The target is an HNH endonuclease from Pantoea, possibly a single domain of it.

Target sequence: MFYSKLKRQKSYEKKKDGSYYAYNHYKEAIIQDCLESCVYCDVHYREHAFEGMQLDHFRPQDYFKEHINNPENLVLSCPKCNRLKSNHWPGDKKDFNKPSHDGVIGFIDPFVEDIQEYYCVDSKGFLQALKEPAPYVIEILDLNRPSRIKVRQLRIIRSLLSKALKDIDNRVDFSI

Starting nanobody, numbered sequentially along the chain: EVQLVESGGGLVQAGGSLRLSCVASGITVEDYVIAWYRQPPGNERDWVATIYEEKIIYADSVKGRFTVSRDNAKNTLYLQMNSLEPEDTATYYCWDEKNKIWGQGTLVTVSS

Here is the predicted structure of the unmutated complex.
Amino acid sequence: MFYSKLKRQKSYEKKKDGSYYAYNHYKEAIIQDCLESCVYCDVHYREHAFEGMQLDHFRPQDYFKEHINNPENLVLSCPKCNRLKSNHWPGDKKDFNKPSHDGVIGFIDPFVEDIQEYYCVDSKGFLQALKEPAPYVIEILDLNRPSRIKVRQLRIIRSLLSKALKDIDNRVDFSI
Amino acid sequence: EVQLVESGGGLVQAGGSLRLSCVASGITVEDYVIAWYRQPPGNERDWVATIYEEKIIYADSVKGRFTVSRDNAKNTLYLQMNSLEPEDTATYYCWDEKNKIWGQGTLVTVSS
Repeated sequence: MFYSKLKRQKSYEKKKDGSYYAYNHYKEAIIQDCLESCVYCDVHYREHAFEGMQLDHFRPQDYFKEHINNPENLVLSCPKCNRLKSNHWPGDKKDFNKPSHDGVIGFIDPFVEDIQEYYCVDSKGFLQALKEPAPYVIEILDLNRPSRIKVRQLRIIRSLLSKALKDIDNRVDFSI
Repeated sequence: EVQLVESGGGLVQAGGSLRLSCVASGITVEDYVIAWYRQPPGNERDWVATIYEEKIIYADSVKGRFTVSRDNAKNTLYLQMNSLEPEDTATYYCWDEKNKIWGQGTLVTVSS
């Protein structure tokens, strides 16, 4: 339902002097690392056509200016999640290496933790929080907004139809 | 009104076992996300385990030692704690995520 823990590629391209290129250079790598999906709401780019996907500075650039071009601070986001997240950062605003949440509030780093430990999708398409800080994230990013419930409901329907079609196909008797 | 009441805490020797209970009223435990948390003395609370429908997840520090179960007839959640260590010393709480309700907690002390 939600993606499992993501993996960054082994390394990101650097200039000769060891510094990173401007962050837009890494867009294709980040799209692949995030499985073409928003890390916050799990929508795939094919599931919300015409809205597009954006690079997001996971640790907001307003507070982490020295990491603006660091590709390890980049994730893929749909426009709505990116806008709602804005520069919200309840955690430490100075140390890039501090955790992204304190176990009560904050954001879950999809490359550090398994997001499936935080969320479950119910039979109606609602996202349920399994532990903190998931309730904070659901509220701040409005992750149960109607457009996202609809995406999850369509996934449930698609899964049921796929199983039904497989069951019909398996029952077809071909005598040769 | 939603209420959660923990019980079963006490003093136990390292290597011992204890079973905690969380009795719910105002909700049906099988329909809600219910979690166990613990707060060691002088520290922030730590997540222990969560149950929702048939899904049960555990913190790495308790996997294989702690087991969550549910008795729907008694509207009660259980936390079976085996192979207890001094690090398990804490006040243990149930948590109902939907209604944002904590129980009052039950103290577990593990002596070495």

All structures and binding changes here are computed predictions rather than observations.

The first trial puts tryptophan in place of the binder's Thr50, and the predicted verdict on binding is unfavorable. In the starting design, which serves as the parent, this CDR2 threonine rests against target Leu130 and hydrogen-bonds to its backbone. The variant cannot be placed reliably, perhaps because an indole is too bulky for so close an approach.

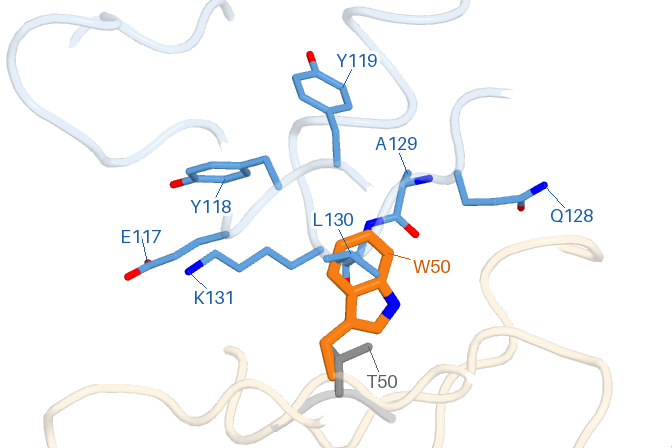
Tryptophan in place of Thr50, laid onto the parent's pose near target Ala129, Leu130 and Lys131, with the old side chain gray, the new one orange and target residues blue. Throughout, dashed lines are the polar contacts of just the one model drawn; some don't hold up in repeat predictions, and the text doesn't count them.

With threonine in place of Val33 and leucine in place of Tyr52, the binder is expected to grip more loosely than the parent. Val33, in CDR1, touches target Leu130, while Tyr52, in CDR2, lies against target Cys120 and Gln128. One swap adds polarity and the other removes a ring. The pose becomes uncertain, and either could be responsible.

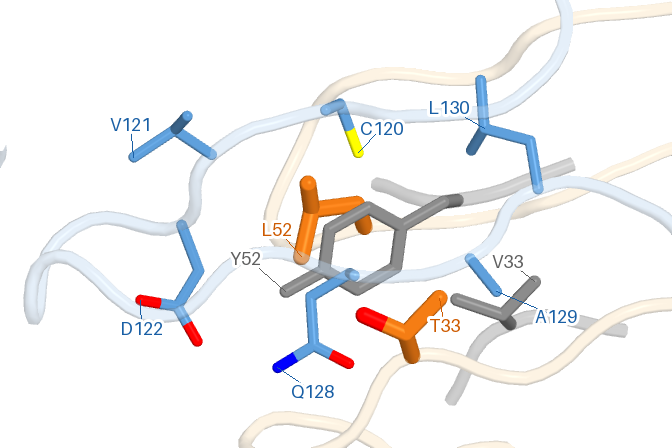
Threonine in place of Val33 and leucine in place of Tyr52, near target Cys120, Gln128 and Leu130.

For lysine in place of Val33, the computed outcome against the parent is a loss. No dependable pose emerges. A long, charged side chain is plausibly a poor substitute for a compact hydrocarbon beside target Leu130.

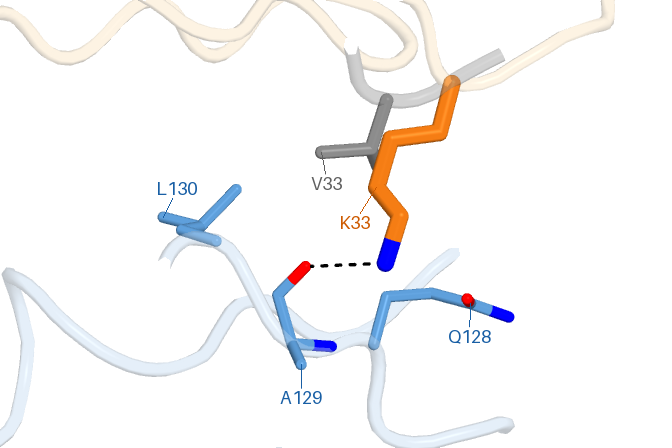
Lysine in place of Val33, near target Gln128, Ala129 and Leu130.

Alanine in place of Val33 with isoleucine in place of Thr50: likely a poorer binder than the parent. Both original residues touch target Leu130. Alanine has less reach, and isoleucine keeps threonine's branching but lacks its hydroxyl. The binding mode is unresolved, and the two effects cannot be separated.

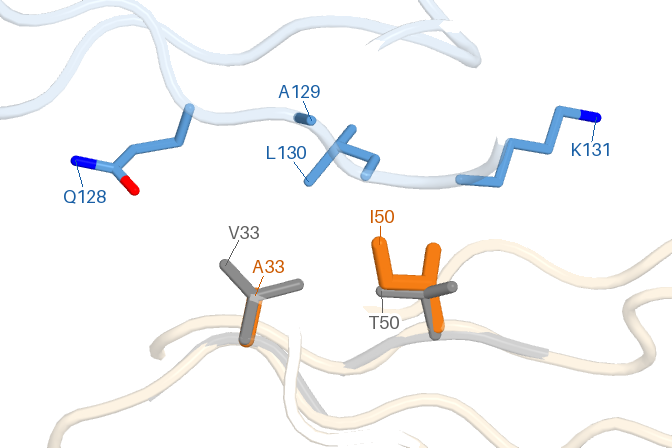
Alanine in place of Val33 and isoleucine in place of Thr50, laid onto the parent's pose near target Ala129 and Leu130.

In the variant with aspartate in place of Glu97, predicted recognition of the target is poorer. The CDR3 glutamate leans on target Ala129. Aspartate has no settled pose, but it would hold the same charge on a shorter stem, probably offering less nonpolar surface to the alanine.

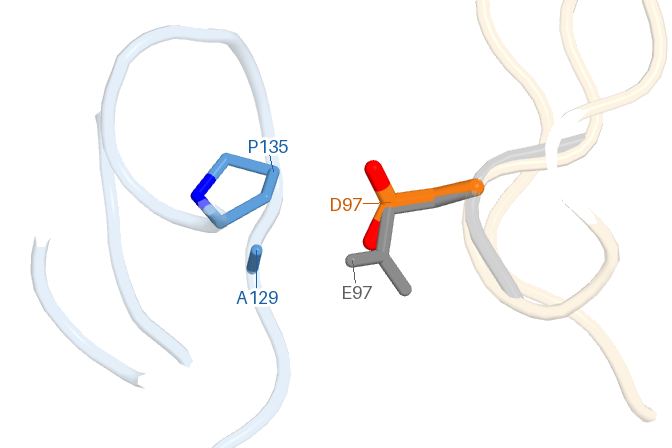
Aspartate in place of Glu97, laid onto the parent's pose near target Ala129 and Pro135.

Looking at aspartate in place of Thr50 and phenylalanine in place of Lys55, the modelled verdict is unfavorable. Both CDR2 residues contact target Leu130 in the parent, and the variant's position is unclear. A carboxylate may sit badly against that leucine, though the added ring could also be at fault.

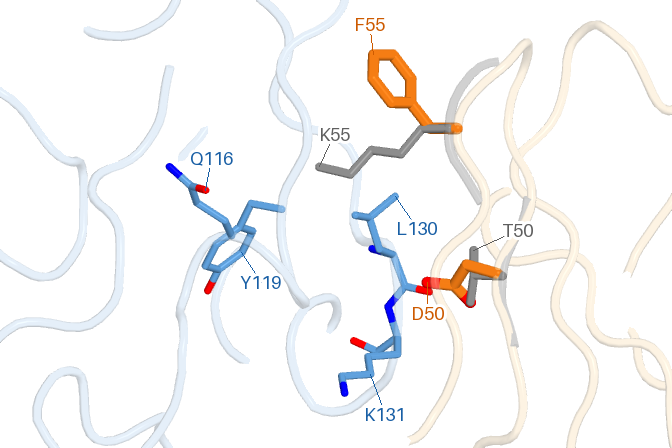
Aspartate in place of Thr50 and phenylalanine in place of Lys55, laid onto the parent's pose near target Tyr119, Leu130 and Lys131.

Once glutamine stands in place of Ile57, the predicted grip is looser than the parent's. This CDR2 isoleucine nestles against target Glu117 and Leu130. Glutamine yields no trustworthy arrangement, suggesting that the spot prefers a hydrophobic side chain to an amide.

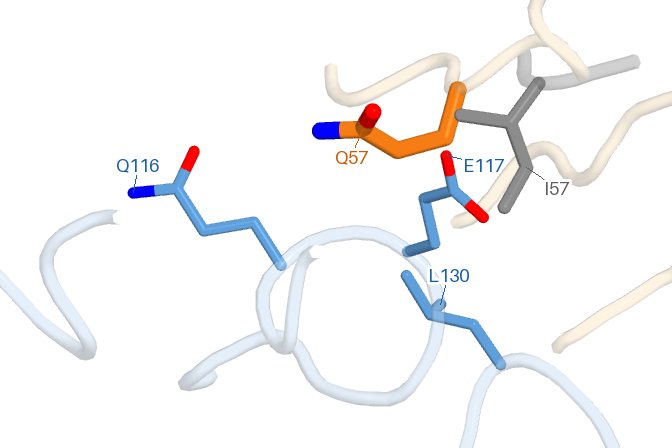
Glutamine in place of Ile57, near target Gln116, Glu117 and Leu130.

The predicted outcome for arginine in place of both Tyr52 and Glu97 is a loss relative to the parent. Long, positive side chains replace those that meet target Cys120, Gln128 and Ala129, all uncharged. Without a firm pose, neither swap can be singled out.

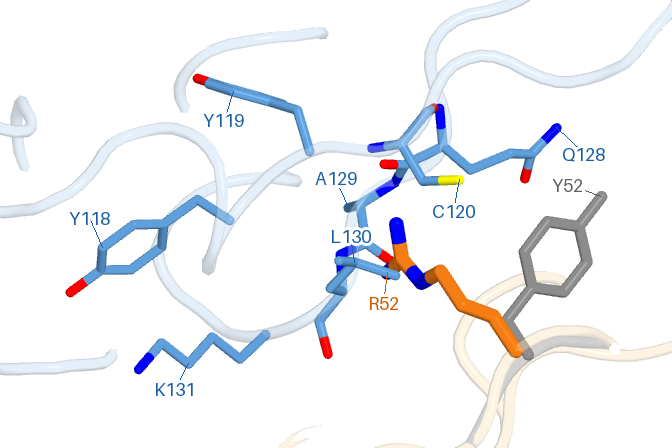
Arginine in place of Tyr52, laid onto the parent's pose near target Cys120, Gln128 and Leu130.

Leucine in place of Lys55: likely a weaker binder than the parent, by prediction. The lysine touches target Leu130, so a hydrophobic replacement looks reasonable, yet the complex is poorly defined. The contacts do not explain this result.

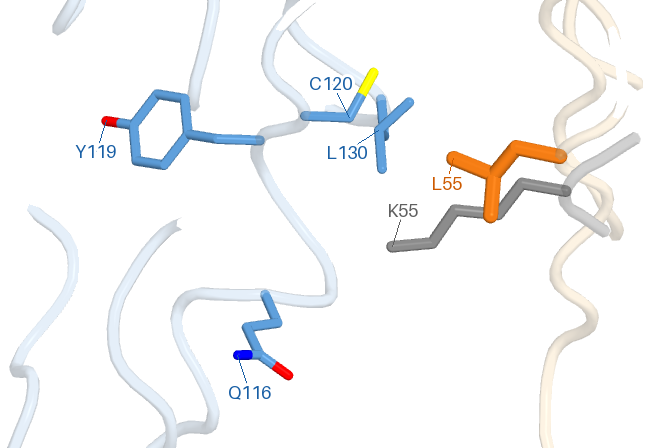
Leucine in place of Lys55, near target Gln116, Cys120 and Leu130.

With arginine in place of Thr50, computed recognition is poorer. Again the variant finds no clear seat. Bulky, hydrophobic and charged replacements have all appeared in losing variants, which suggests that threonine's small size and hydroxyl together suit the backbone of target Leu130.

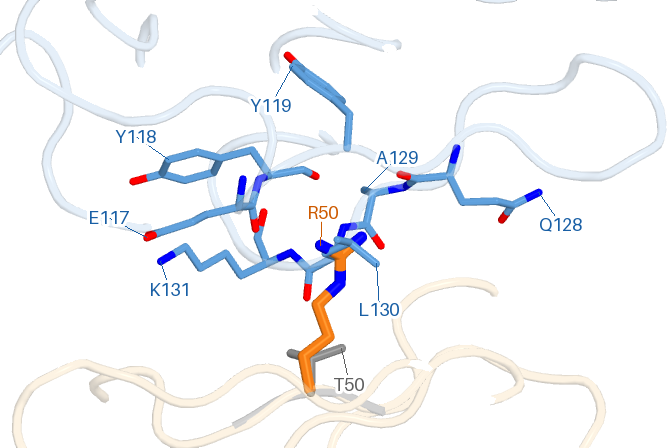
Arginine in place of Thr50, laid onto the parent's pose near target Tyr119, Leu130 and Lys131.

For threonine in place of Glu97, the predicted verdict is favorable. Threonine keeps the contact with target Ala129 and adds a hydrogen bond to its backbone. Elsewhere, binder Arg45 reaches target Val104 and binder Trp95 meets target Glu132 and Pro135, while binder Lys55 leaves Leu130. Since aspartate loses here, shortening alone seems insufficient, and the neutral hydroxyl probably matters. This variant becomes the parent.

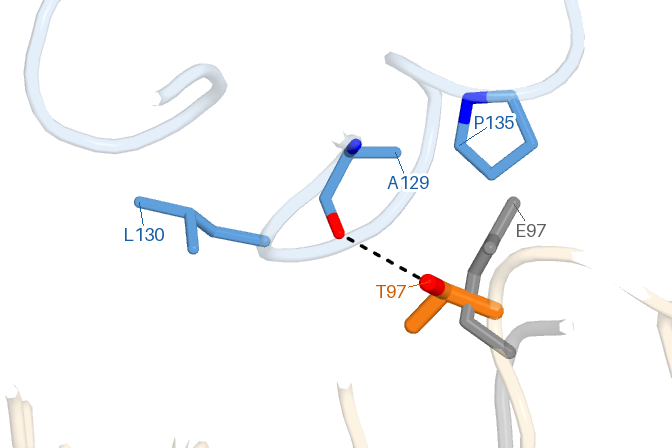
Threonine in place of Glu97, near target Ala129, Leu130 and Pro135.

Once phenylalanine is in place of Tyr52 and histidine in place of Thr97, the binder is expected to hold more loosely than the parent. Phenylalanine retains the ring that touches target Cys120, whereas histidine replaces the small residue bonded to target Ala129. That makes histidine the likelier culprit, though the swaps are paired and the pose is doubtful.

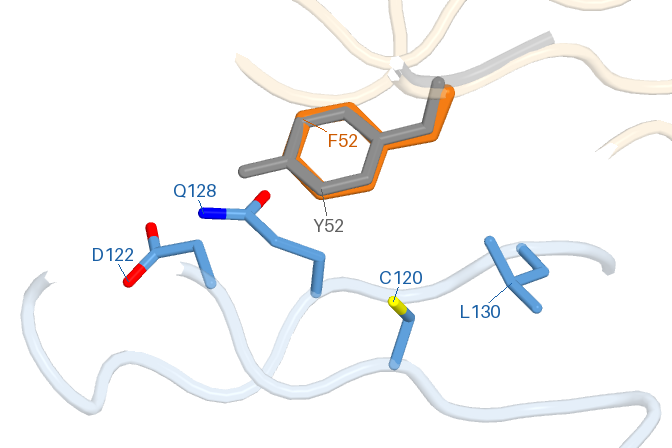
Phenylalanine in place of Tyr52, near target Cys120, Asp122 and Gln128.

The computed outcome for valine in place of Tyr52 and aspartate in place of Trp95 is a large loss against the parent. No convincing complex forms. Valine shrinks the side chain facing target Cys120, while aspartate removes the broad CDR3 ring lying against target Glu132 and Pro135. Placing an acid near that glutamate may add to the cost, but neither swap is tested alone.

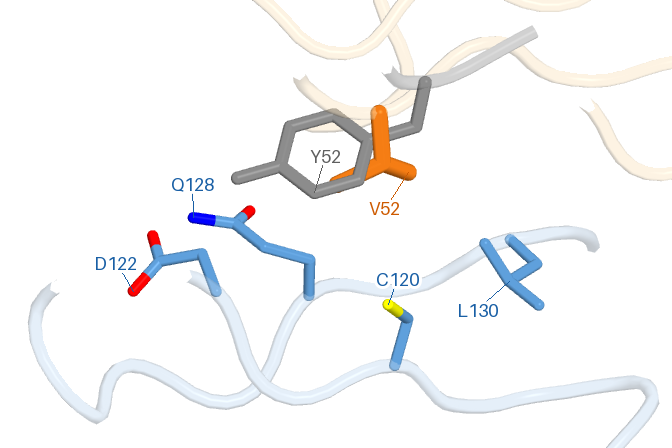
Valine in place of Tyr52, near target Cys120, Gln128 and Leu130.

Serine in place of Tyr52 with glycine in place of Lys100: likely a far better binder than the parent. Serine only grazes target Cys120 and Leu130. In CDR3, glycine gives up the lysine's salt bridge to target Glu139 and makes no lasting contact, while binder Trp95 gains target Lys131. These contacts hardly explain so large a gain, although trimming the side chains might let the surfaces settle together. Both swaps carry forward.

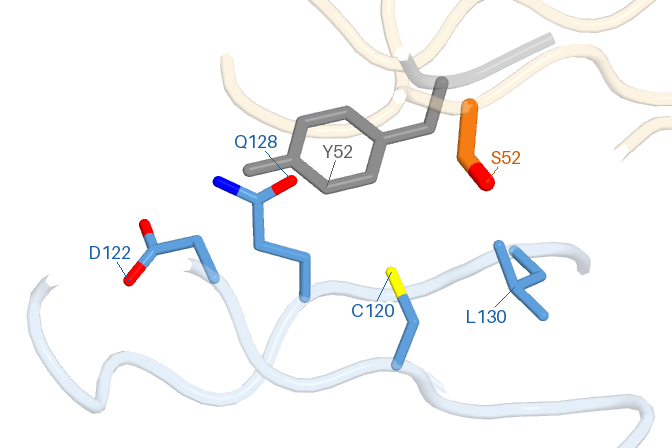
Serine in place of Tyr52, near target Cys120, Gln128 and Leu130.

In the variant with alanine in place of Val33 and asparagine in place of Gly100, predicted recognition is better. Alanine keeps the valine's current contact with target Gln128 but lets go of Leu130, and asparagine has no steady partner. The backbone of binder Asp31 now hydrogen-bonds to Gln128, and binder Glu53 meets target Asp122 despite their like charges. CDR1 may be drawing closer, but the credit cannot be divided. Alanine, earlier part of a losing pair, is evidently tolerated in this setting. Both swaps join the parent.

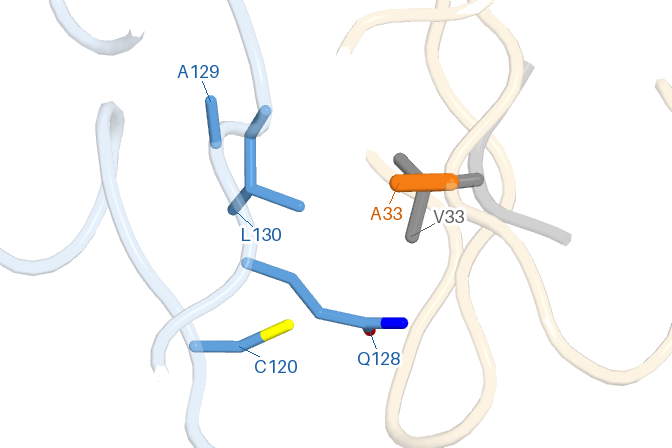
Alanine in place of Val33, near target Gln128, Ala129 and Leu130.

Looking at leucine in place of Ser52, threonine in place of Ile56, tryptophan in place of Ile57 and glycine in place of Lys98, the predicted verdict is favorable. Where serine merely brushes the surface, leucine fits against target Cys120, Asp122 and Gln128. Tryptophan keeps the contact with target Leu130 and extends to Cys120. Binder positions 56 and 98 have no steady contacts before or after. Binder Asp31 and Ala33 release Gln128, and binder Lys55 loses a hydrogen bond to the backbone of target Gln116. Fuller hydrophobic cover around Cys120 plausibly outweighs these losses, though no swap is isolated. All four carry forward.

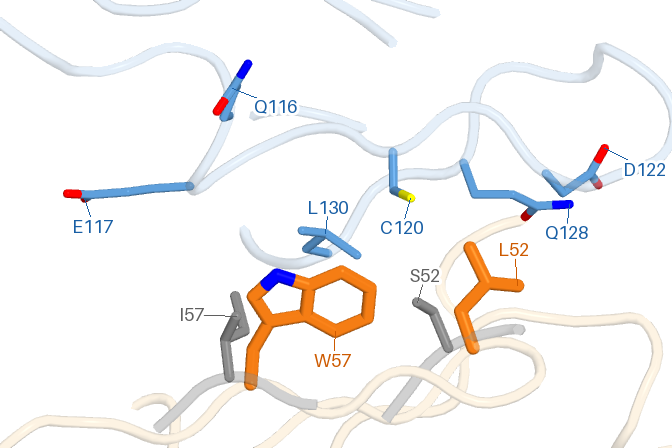
Leucine in place of Ser52 and tryptophan in place of Ile57, near target Cys120, Asp122, Gln128 and Leu130.

Once glycine is in place of Leu52 and lysine in place of Thr97, the modelled grip is far looser than the parent's. Glycine removes the side chain covering target Cys120, Asp122 and Gln128, and lysine removes the hydroxyl at the backbone of target Ala129. The pose is no longer credible, and either swap could contribute. The parent stays.

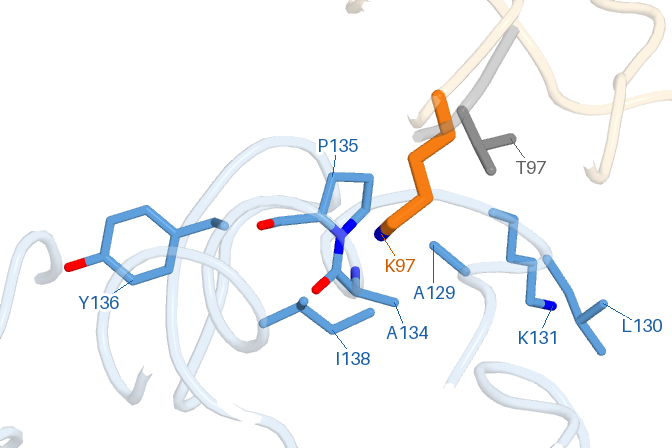
Lysine in place of Thr97, laid onto the parent's pose near target Ala129, Ala134 and Pro135.

That parent is the best design overall, predicted to bind far better than the start and with a confidently modelled interface. It differs from the start by Ala33, Leu52, Thr56, Trp57, Thr97, Gly98 and Asn100.

Final sequence: EVQLVESGGGLVQAGGSLRLSCVASGITVEDYAIAWYRQPPGNERDWVATILEEKTWYADSVKGRFTVSRDNAKNTLYLQMNSLEPEDTATYYCWDTGNNIWGQGTLVTVSS

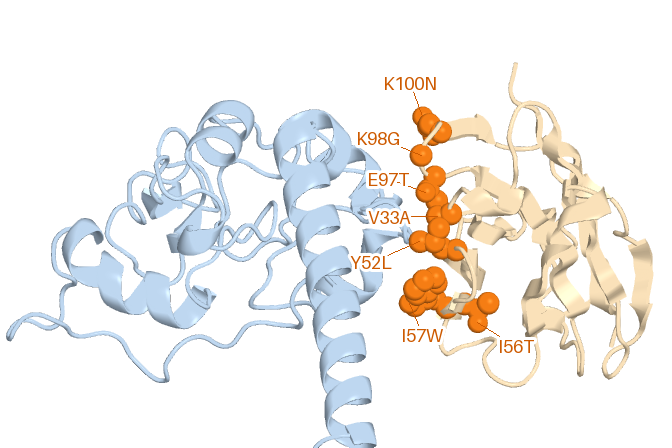
The whole final complex, with the target pale blue, the binder pale orange and the side chains that differ from the start as orange spheres.

The predictions favor a binder that follows the target from Gln128 to Glu132 and hydrogen-bonds to its backbone. Small hydroxyl side chains suit binder positions 50 and 97, where threonines engage Leu130 and Ala129, and framework Tyr37 adds a bond to Glu132.

Around these bonds, the predictions favor broad nonpolar surfaces. Binder Trp57 covers target Cys120 and Leu130, Trp47 meets Lys131, and Trp95 spans Lys131, Glu132 and Pro135. Binder position 52 depends on context: leucine fits well against Cys120, but it also appears in a losing pair, and serine belongs to a large gain. Position 33 accepts a small hydrocarbon. Polar contacts complete the interface, with salt bridges from binder Asp31 to target Lys124 and from binder Arg45 to target Glu132, and hydrogen bonds from binder Glu53 to target Ser123, although that glutamate sits near the like-charged Asp122.

The computed results argue against bulky or charged replacements at binder positions 50 and 97, lysine at 33, glutamine at 57, leucine at 55 and, less certainly, an acid at 95. The salt bridge from position 100 appears dispensable.